# A helical minibinder on the aromatic face of a cold-shock protein

A lone tryptophan stood out on the target, a cold-shock protein from Nocardia. It lay on a face of β-strands beside several phenylalanines, with lysines and arginines around the rim. Cold-shock proteins typically use such an aromatic face to hold single-stranded nucleic acids.

Target sequence: MPTVHRITKRGRKNVKFGTVKWFNHEKGFGFITPDSGPDLFVRQADVHGHDALHRDQHVTFDAIDSPKGPAAQNVRSL

Starting minibinder, 82 residues: MSEEEEEEIEEFAADMWLVYRYRYELRKGRRPSRRFARRVIRAAERLREDPEFRRLYREMGGDLEELDRMLEEVLRRAAAAA

In silico complex, binder last:
Amino acid sequence: MPTVHRITKRGRKNVKFGTVKWFNHEKGFGFITPDSGPDLFVRQADVHGHDALHRDQHVTFDAIDSPKGPAAQNVRSL
Amino acid sequence: MSEEEEEEIEEFAADMWLVYRYRYELRKGRRPSRRFARRVIRAAERLREDPEFRRLYREMGGDLEELDRMLEEVLRRAAAAA
Repeated sequence: MPTVHRITKRGRKNVKFGTVKWFNHEKGFGFITPDSGPDLFVRQADVHGHDALHRDQHVTFDAIDSPKGPAAQNVRSL
Repeated sequence: MSEEEEEEIEEFAADMWLVYRYRYELRKGRRPSRRFARRVIRAAERLREDPEFRRLYREMGGDLEELDRMLEEVLRRAAAAA
């Protein structure tokens, strides 16, 4: 039986593409420059599989509105 | 990481986000509101002057000369709009 993760993996809508602008590994946060739109905040906790993000790394993510401003979730390196 | 350190990082990130957003709006040919410009001025001043924010920027691999050039342009544009 497929899991909810299979559907997310195969059928995610509104997946955004972008590039890591910078990421502070010690503090666990950074910014992503989307292909379209303003830069978005990202925390390590929102990176899939605890991947290490690097400057200029290509990523996919979901853009969300949060109480503290626009942010990226489900960030995956490509 | 302590609660104080987490709060400092959040404040730094919020200020960086304001500056990045302001630049984005200008690149799109928009004229941000006076209220937004005033918020950005305060954020840019903290980023330029606060040693801890500058340390955080360097720790992420950032170039302080590049940051200061960006902040100077943002301050100039926001001051004209405020």

All structures and outcomes here were computed rather than measured, and real binding may differ.

In the starting design, binder helix 1 lay across target F29, F31 and F41, and its glutamates formed salt bridges with target K27, R43 and K68. From helix 3, binder M60 reached target W22. Each design below made one substitution in the parent, meaning the best design up to that point.

## The aromatic face

As a variant of the parent, W17I in helix 1 was predicted to be about an equally effective binder. The tryptophan had rested against target F31 and P70. Isoleucine kept both and added F41, while binder A13 lost touch with F31. A large ring therefore seemed dispensable here, but the substitution was not carried forward.

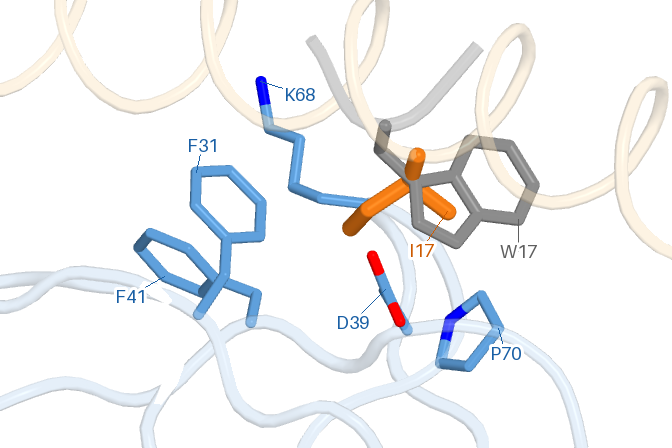
W17I, with the old side chain in gray, the new one in orange, and target F31, D39, F41, K68 and P70 in blue. Dashes in these pictures mark polar contacts in a single prediction; only those that persist from model to model count as bonds in the text.

The predicted grip of the M60F variant on the target loosened. Methionine had leaned on target W22, whereas the phenylalanine version could not be placed with confidence, so no contacts were available to explain the result. The parent kept M60.

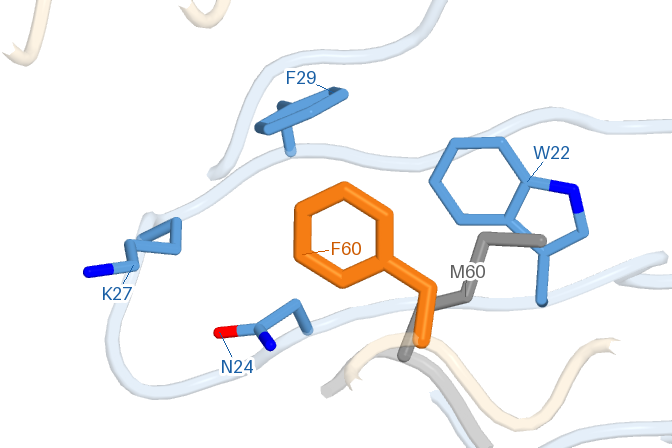
M60F beside target W22, N24, K27 and F29.

With M60L applied, computed binding was greatly enhanced. Where methionine had met only target W22, leucine touched W22, F29 and F31. Its helix 3 neighbors engaged too: binder Y57 settled against W22, and binder E59 gained a backbone hydrogen bond to target N24 and a salt bridge with K27. Binder A13 lost its contact with F31. The compact, branched leucine probably fitted among the rings in a way that seated the helix better. This design became the parent.

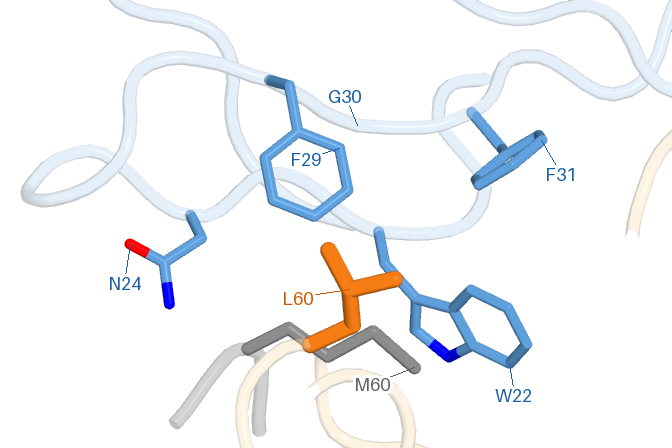
M60L with target W22, N24, F29, G30 and F31.

The Y20F variant, altered in helix 1, was predicted to bind the target far better. In the parent, binder Y20 touched target F31 and D39 but no longer made the starting design's hydrogen bond to W22. Phenylalanine kept F31 and D39 and also lay against K21 and W22. A hydroxyl is costly to bury without a partner, so removing it may have let the ring sit more snugly. Y20F was carried forward alongside M60L.

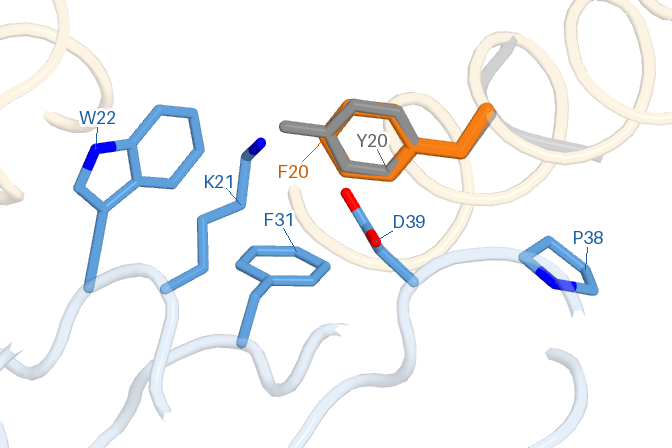
Y20F with target K21, W22, F31, P38 and D39.

## Helix 3 and the target's tryptophan

L60F, when placed in the parent, shifted modelled binding sharply for the worse. Leucine by now touched target W22, F23, F29 and F31. Phenylalanine retained W22 and F29 but exchanged F23 and F31 for N24. Binder I9 also came away from target F41, and binder L56 from K27. The broad, rigid ring apparently could not occupy the same recess, and L60 stayed.

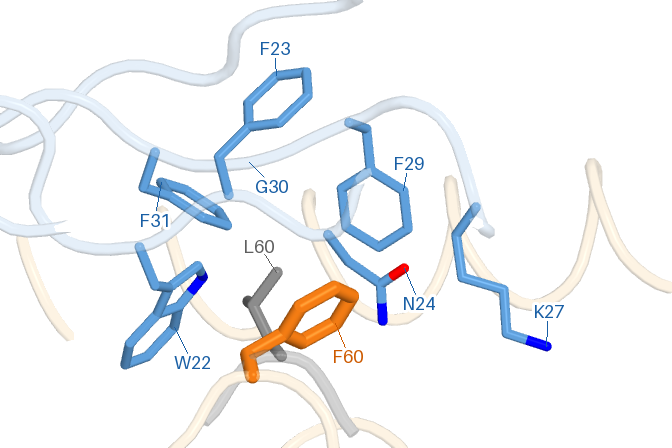
L60F among target W22, F23, N24, K27, F29 and F31.

The binder with Y57R was expected to bind far less avidly than the parent. Tyrosine had lain against target W22, while arginine found no lasting partner. Binder L56 lost target K27, and binder R23 came close to the like-charged target K21. Loss of aromatic cover for W22 was a likely cause, perhaps compounded by extra positive charge near a basic rim. The substitution was dropped.

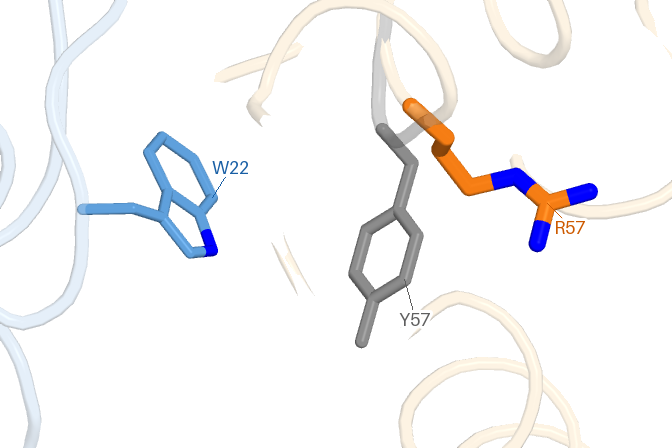
Y57R beside target W22.

As a variant of the parent, the reversion L60M was a much weaker binder in the prediction. Methionine still reached target W22, F29 and F31, losing only F23. That modest difference hardly accounted for so large a drop. Leucine may have filled the space more closely, and a flexible methionine generally gives up more freedom on being held still. Leucine was retained.

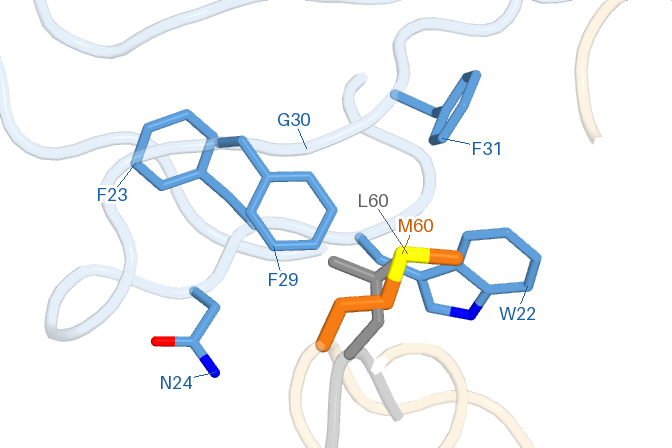
L60M with target W22, F23, N24, F29 and F31.

The modelled grip of the Y57F variant neither tightened nor loosened appreciably. Phenylalanine rested on target W22 just as tyrosine had. Taken with the arginine result, this suggested that the ring mattered at position 57 and the hydroxyl contributed little. The parent kept Y57.

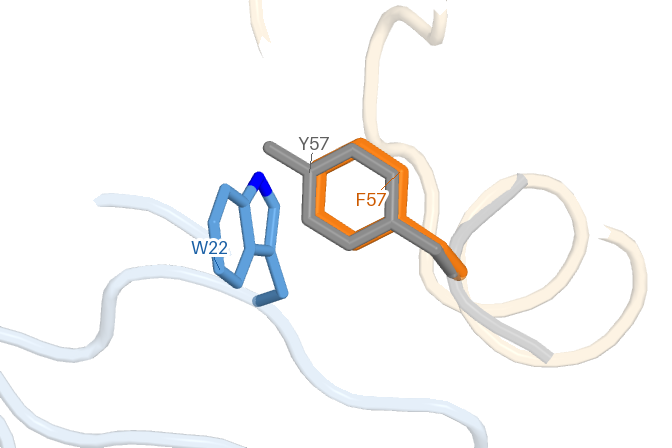
Y57F beside target W22.

With P51E applied, earlier in helix 3, predicted binding was roughly maintained. Neither proline nor glutamate made a persistent contact with the target, which probably explained why so different a side chain was tolerated. The parent was unchanged.

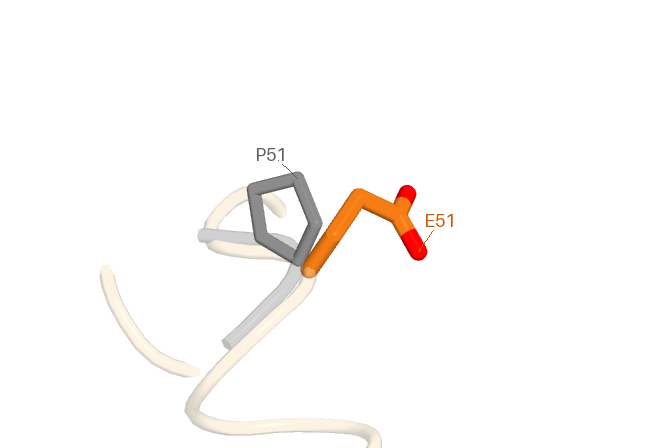
P51E, with no target residue near enough to be drawn.

## Helix 1 and the N-terminus

For the W17L variant, the prediction was better binding. In this parent, binder W17 touched only target P70. Leucine reached F31, L40, F41 and G69 as well. Elsewhere, binder A13 regained target F31, L60 added target N24, and binder G61 made a backbone hydrogen bond to target R55.

Leucine's shape may have allowed the two surfaces to close together. Smaller size alone was a doubtful explanation, since isoleucine, which branches nearer the backbone, had made little difference, although in an earlier parent. W17L joined M60L and Y20F in the new parent.

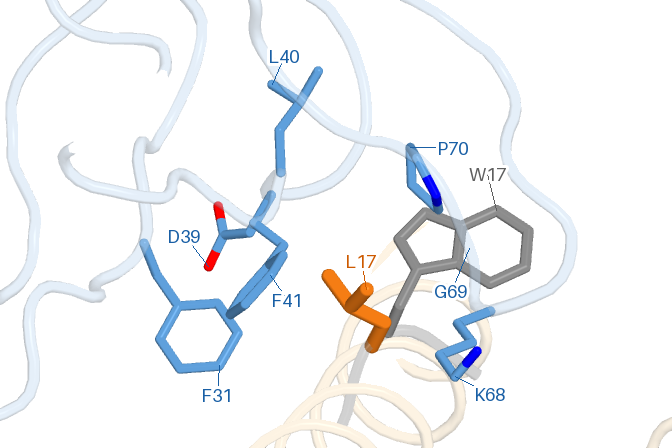
W17L with target F31, L40, F41, G69 and P70.

E6V, when placed in the parent, left computed binding about where it was. Binder E6, near the start of helix 1, had formed a salt bridge with target R43, and valine made no regular contact in its place. Exposed ion pairs often contribute little because water competes for both charges, and binder E10 also paired with R43 in the parent. E6 remained.

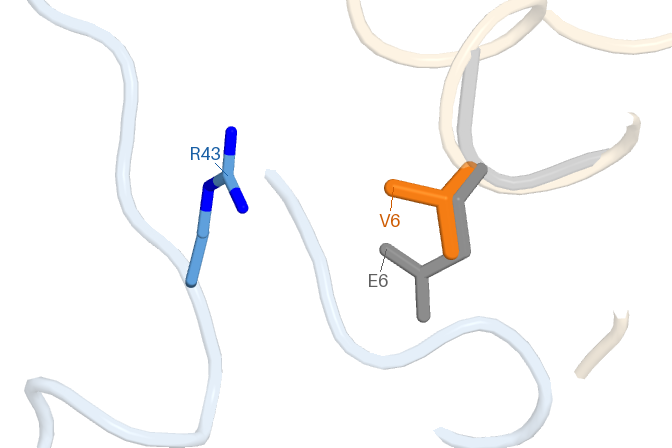
E6V beside target R43.

The binder with M1K was expected to bind about as avidly as the parent. The methionine, in the N-terminal loop, had touched target K27, while lysine did not settle on the target. Binder E59 gained a backbone hydrogen bond to target N24, and binder E10 stopped packing against K68. These peripheral changes seemed either minor or mutually offsetting, and the substitution was not kept.

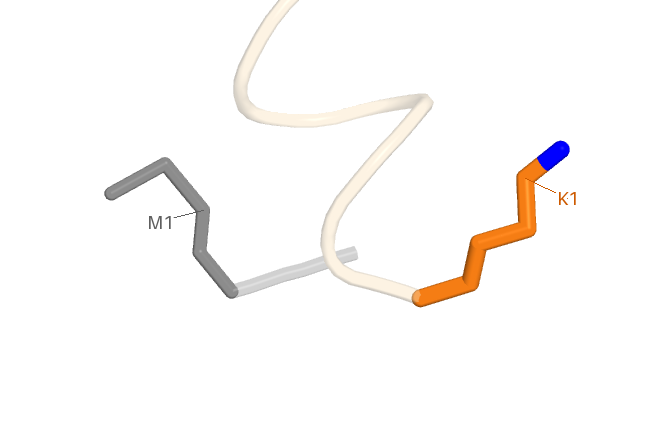
M1K, with the old binder laid onto the new pose and no target residue near enough to be drawn.

As a variant of the parent, I9Y in helix 1 was predicted to be a weaker binder. Isoleucine had sat against target K27 and F29; tyrosine kept F29 but traded K27 for F41. The salt bridge from binder E6 to target R43 disappeared, as did the contact of binder L56 with F29 and the hydrogen bond from G61 to target R55. Such scattered losses suggested that the larger ring had nudged the binder out of position. I9 stayed.

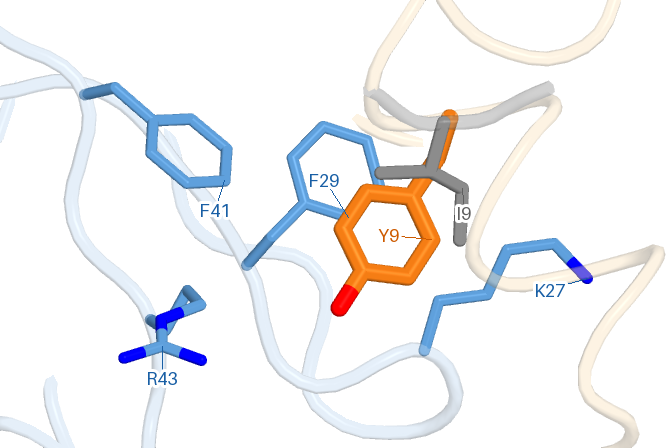
I9Y with target K27, F29, F41 and R43.

## Around target W22, F29 and F31

The computed grip of the L60Y variant loosened greatly. Tyrosine kept leucine's contacts with target W22, N24 and F29 and added K27, but lost F23 and F31, as phenylalanine had. Binder F12 came against W22 while binder F20 left it. Binder L56 lost F29, and binder R23 approached the like charge of target K21. Again, a ring at position 60 appeared to fit poorly and disturb its neighbors. The parent kept L60.

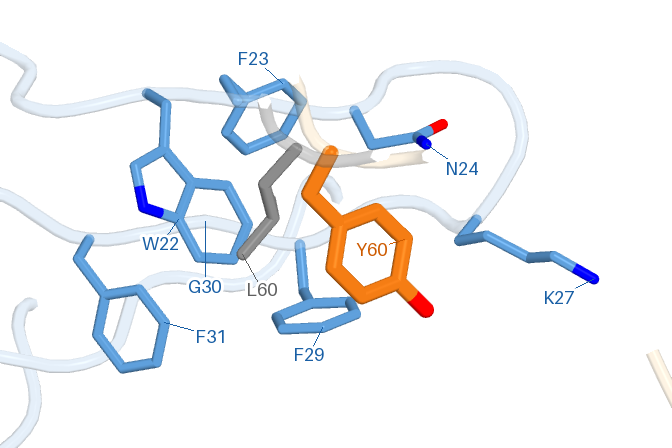
L60Y among target W22, F23, N24, K27, F29 and F31.

With G62Y applied, in the loop after helix 3, modelled binding was reduced. Glycine had only grazed target W22 and R55, and tyrosine packed against both. However, the hydrogen bond from binder G61 to target R55 was lost, along with the packing of binder L17 on P70 and E10 on K68. Glycine may have permitted a loop shape or close approach that tyrosine could not, and it was retained.

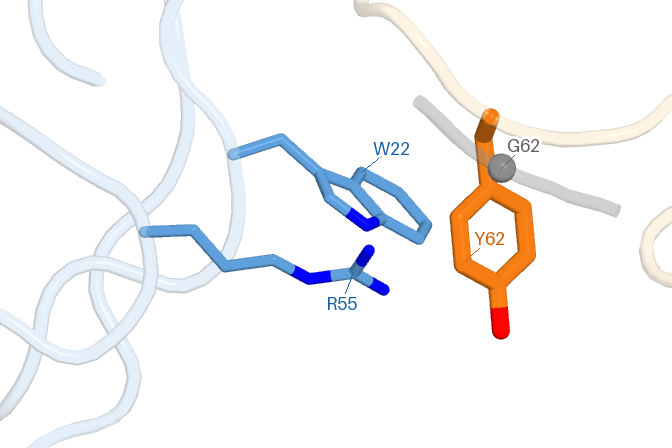
G62Y beside target W22 and R55.

The F12W variant, altered in helix 1, was predicted to bind far worse. Phenylalanine had rested on target F29 and F31, whereas tryptophan held no stable contact. Binder F20 lost target W22 and binder L60 lost F31. Binder R55 moved away from the like-charged target K27, but this evidently did not compensate. The indole was probably too bulky for this part of the core, and F12 stayed.

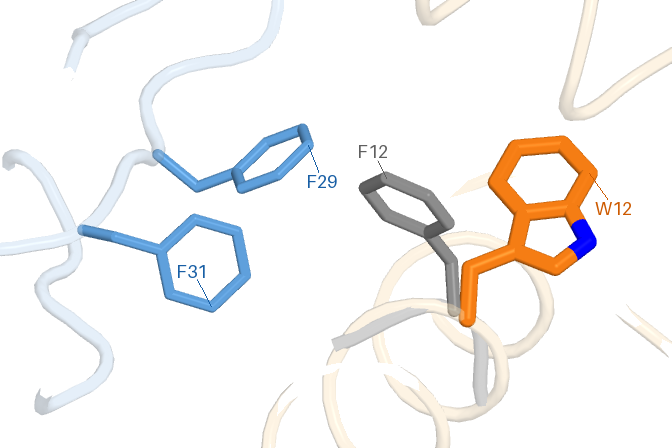
F12W beside target F29 and F31.

## The whole interface

The best design carried W17L, Y20F and M60L. It was predicted to bind far better than the starting design, and its interface was modelled with confidence.

Final sequence: MSEEEEEEIEEFAADMLLVFRYRYELRKGRRPSRRFARRVIRAAERLREDPEFRRLYRELGGDLEELDRMLEEVLRRAAAAA

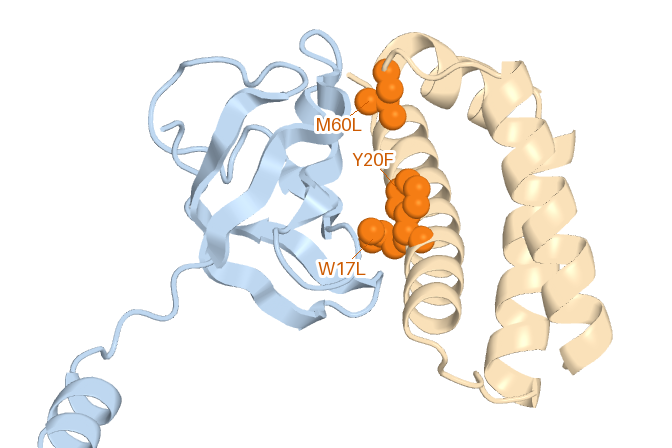
The final complex, with the target in pale blue, the binder in pale orange, and the substituted side chains L17, F20 and L60 as orange spheres.

The predictions favored closely fitted nonpolar side chains over target W22, F29, F31 and F41. Binder position 60 did best with leucine, ahead of methionine, phenylalanine and tyrosine. Leucine also suited position 17, near target F41 and P70. Phenylalanine was preferred at positions 12 and 20, and either tyrosine or phenylalanine served at 57 against W22. At the edge, binder E6 and E10 paired with the target's basic rim, though the substitution at 6 mattered little, as did those at 1 and 51.

The predictions disfavored rings at position 60, extra bulk at 9, 12 and 62, and arginine at 57. On this aromatic face, they rewarded side chains whose shape let both binder helices stay in contact with the target's rings.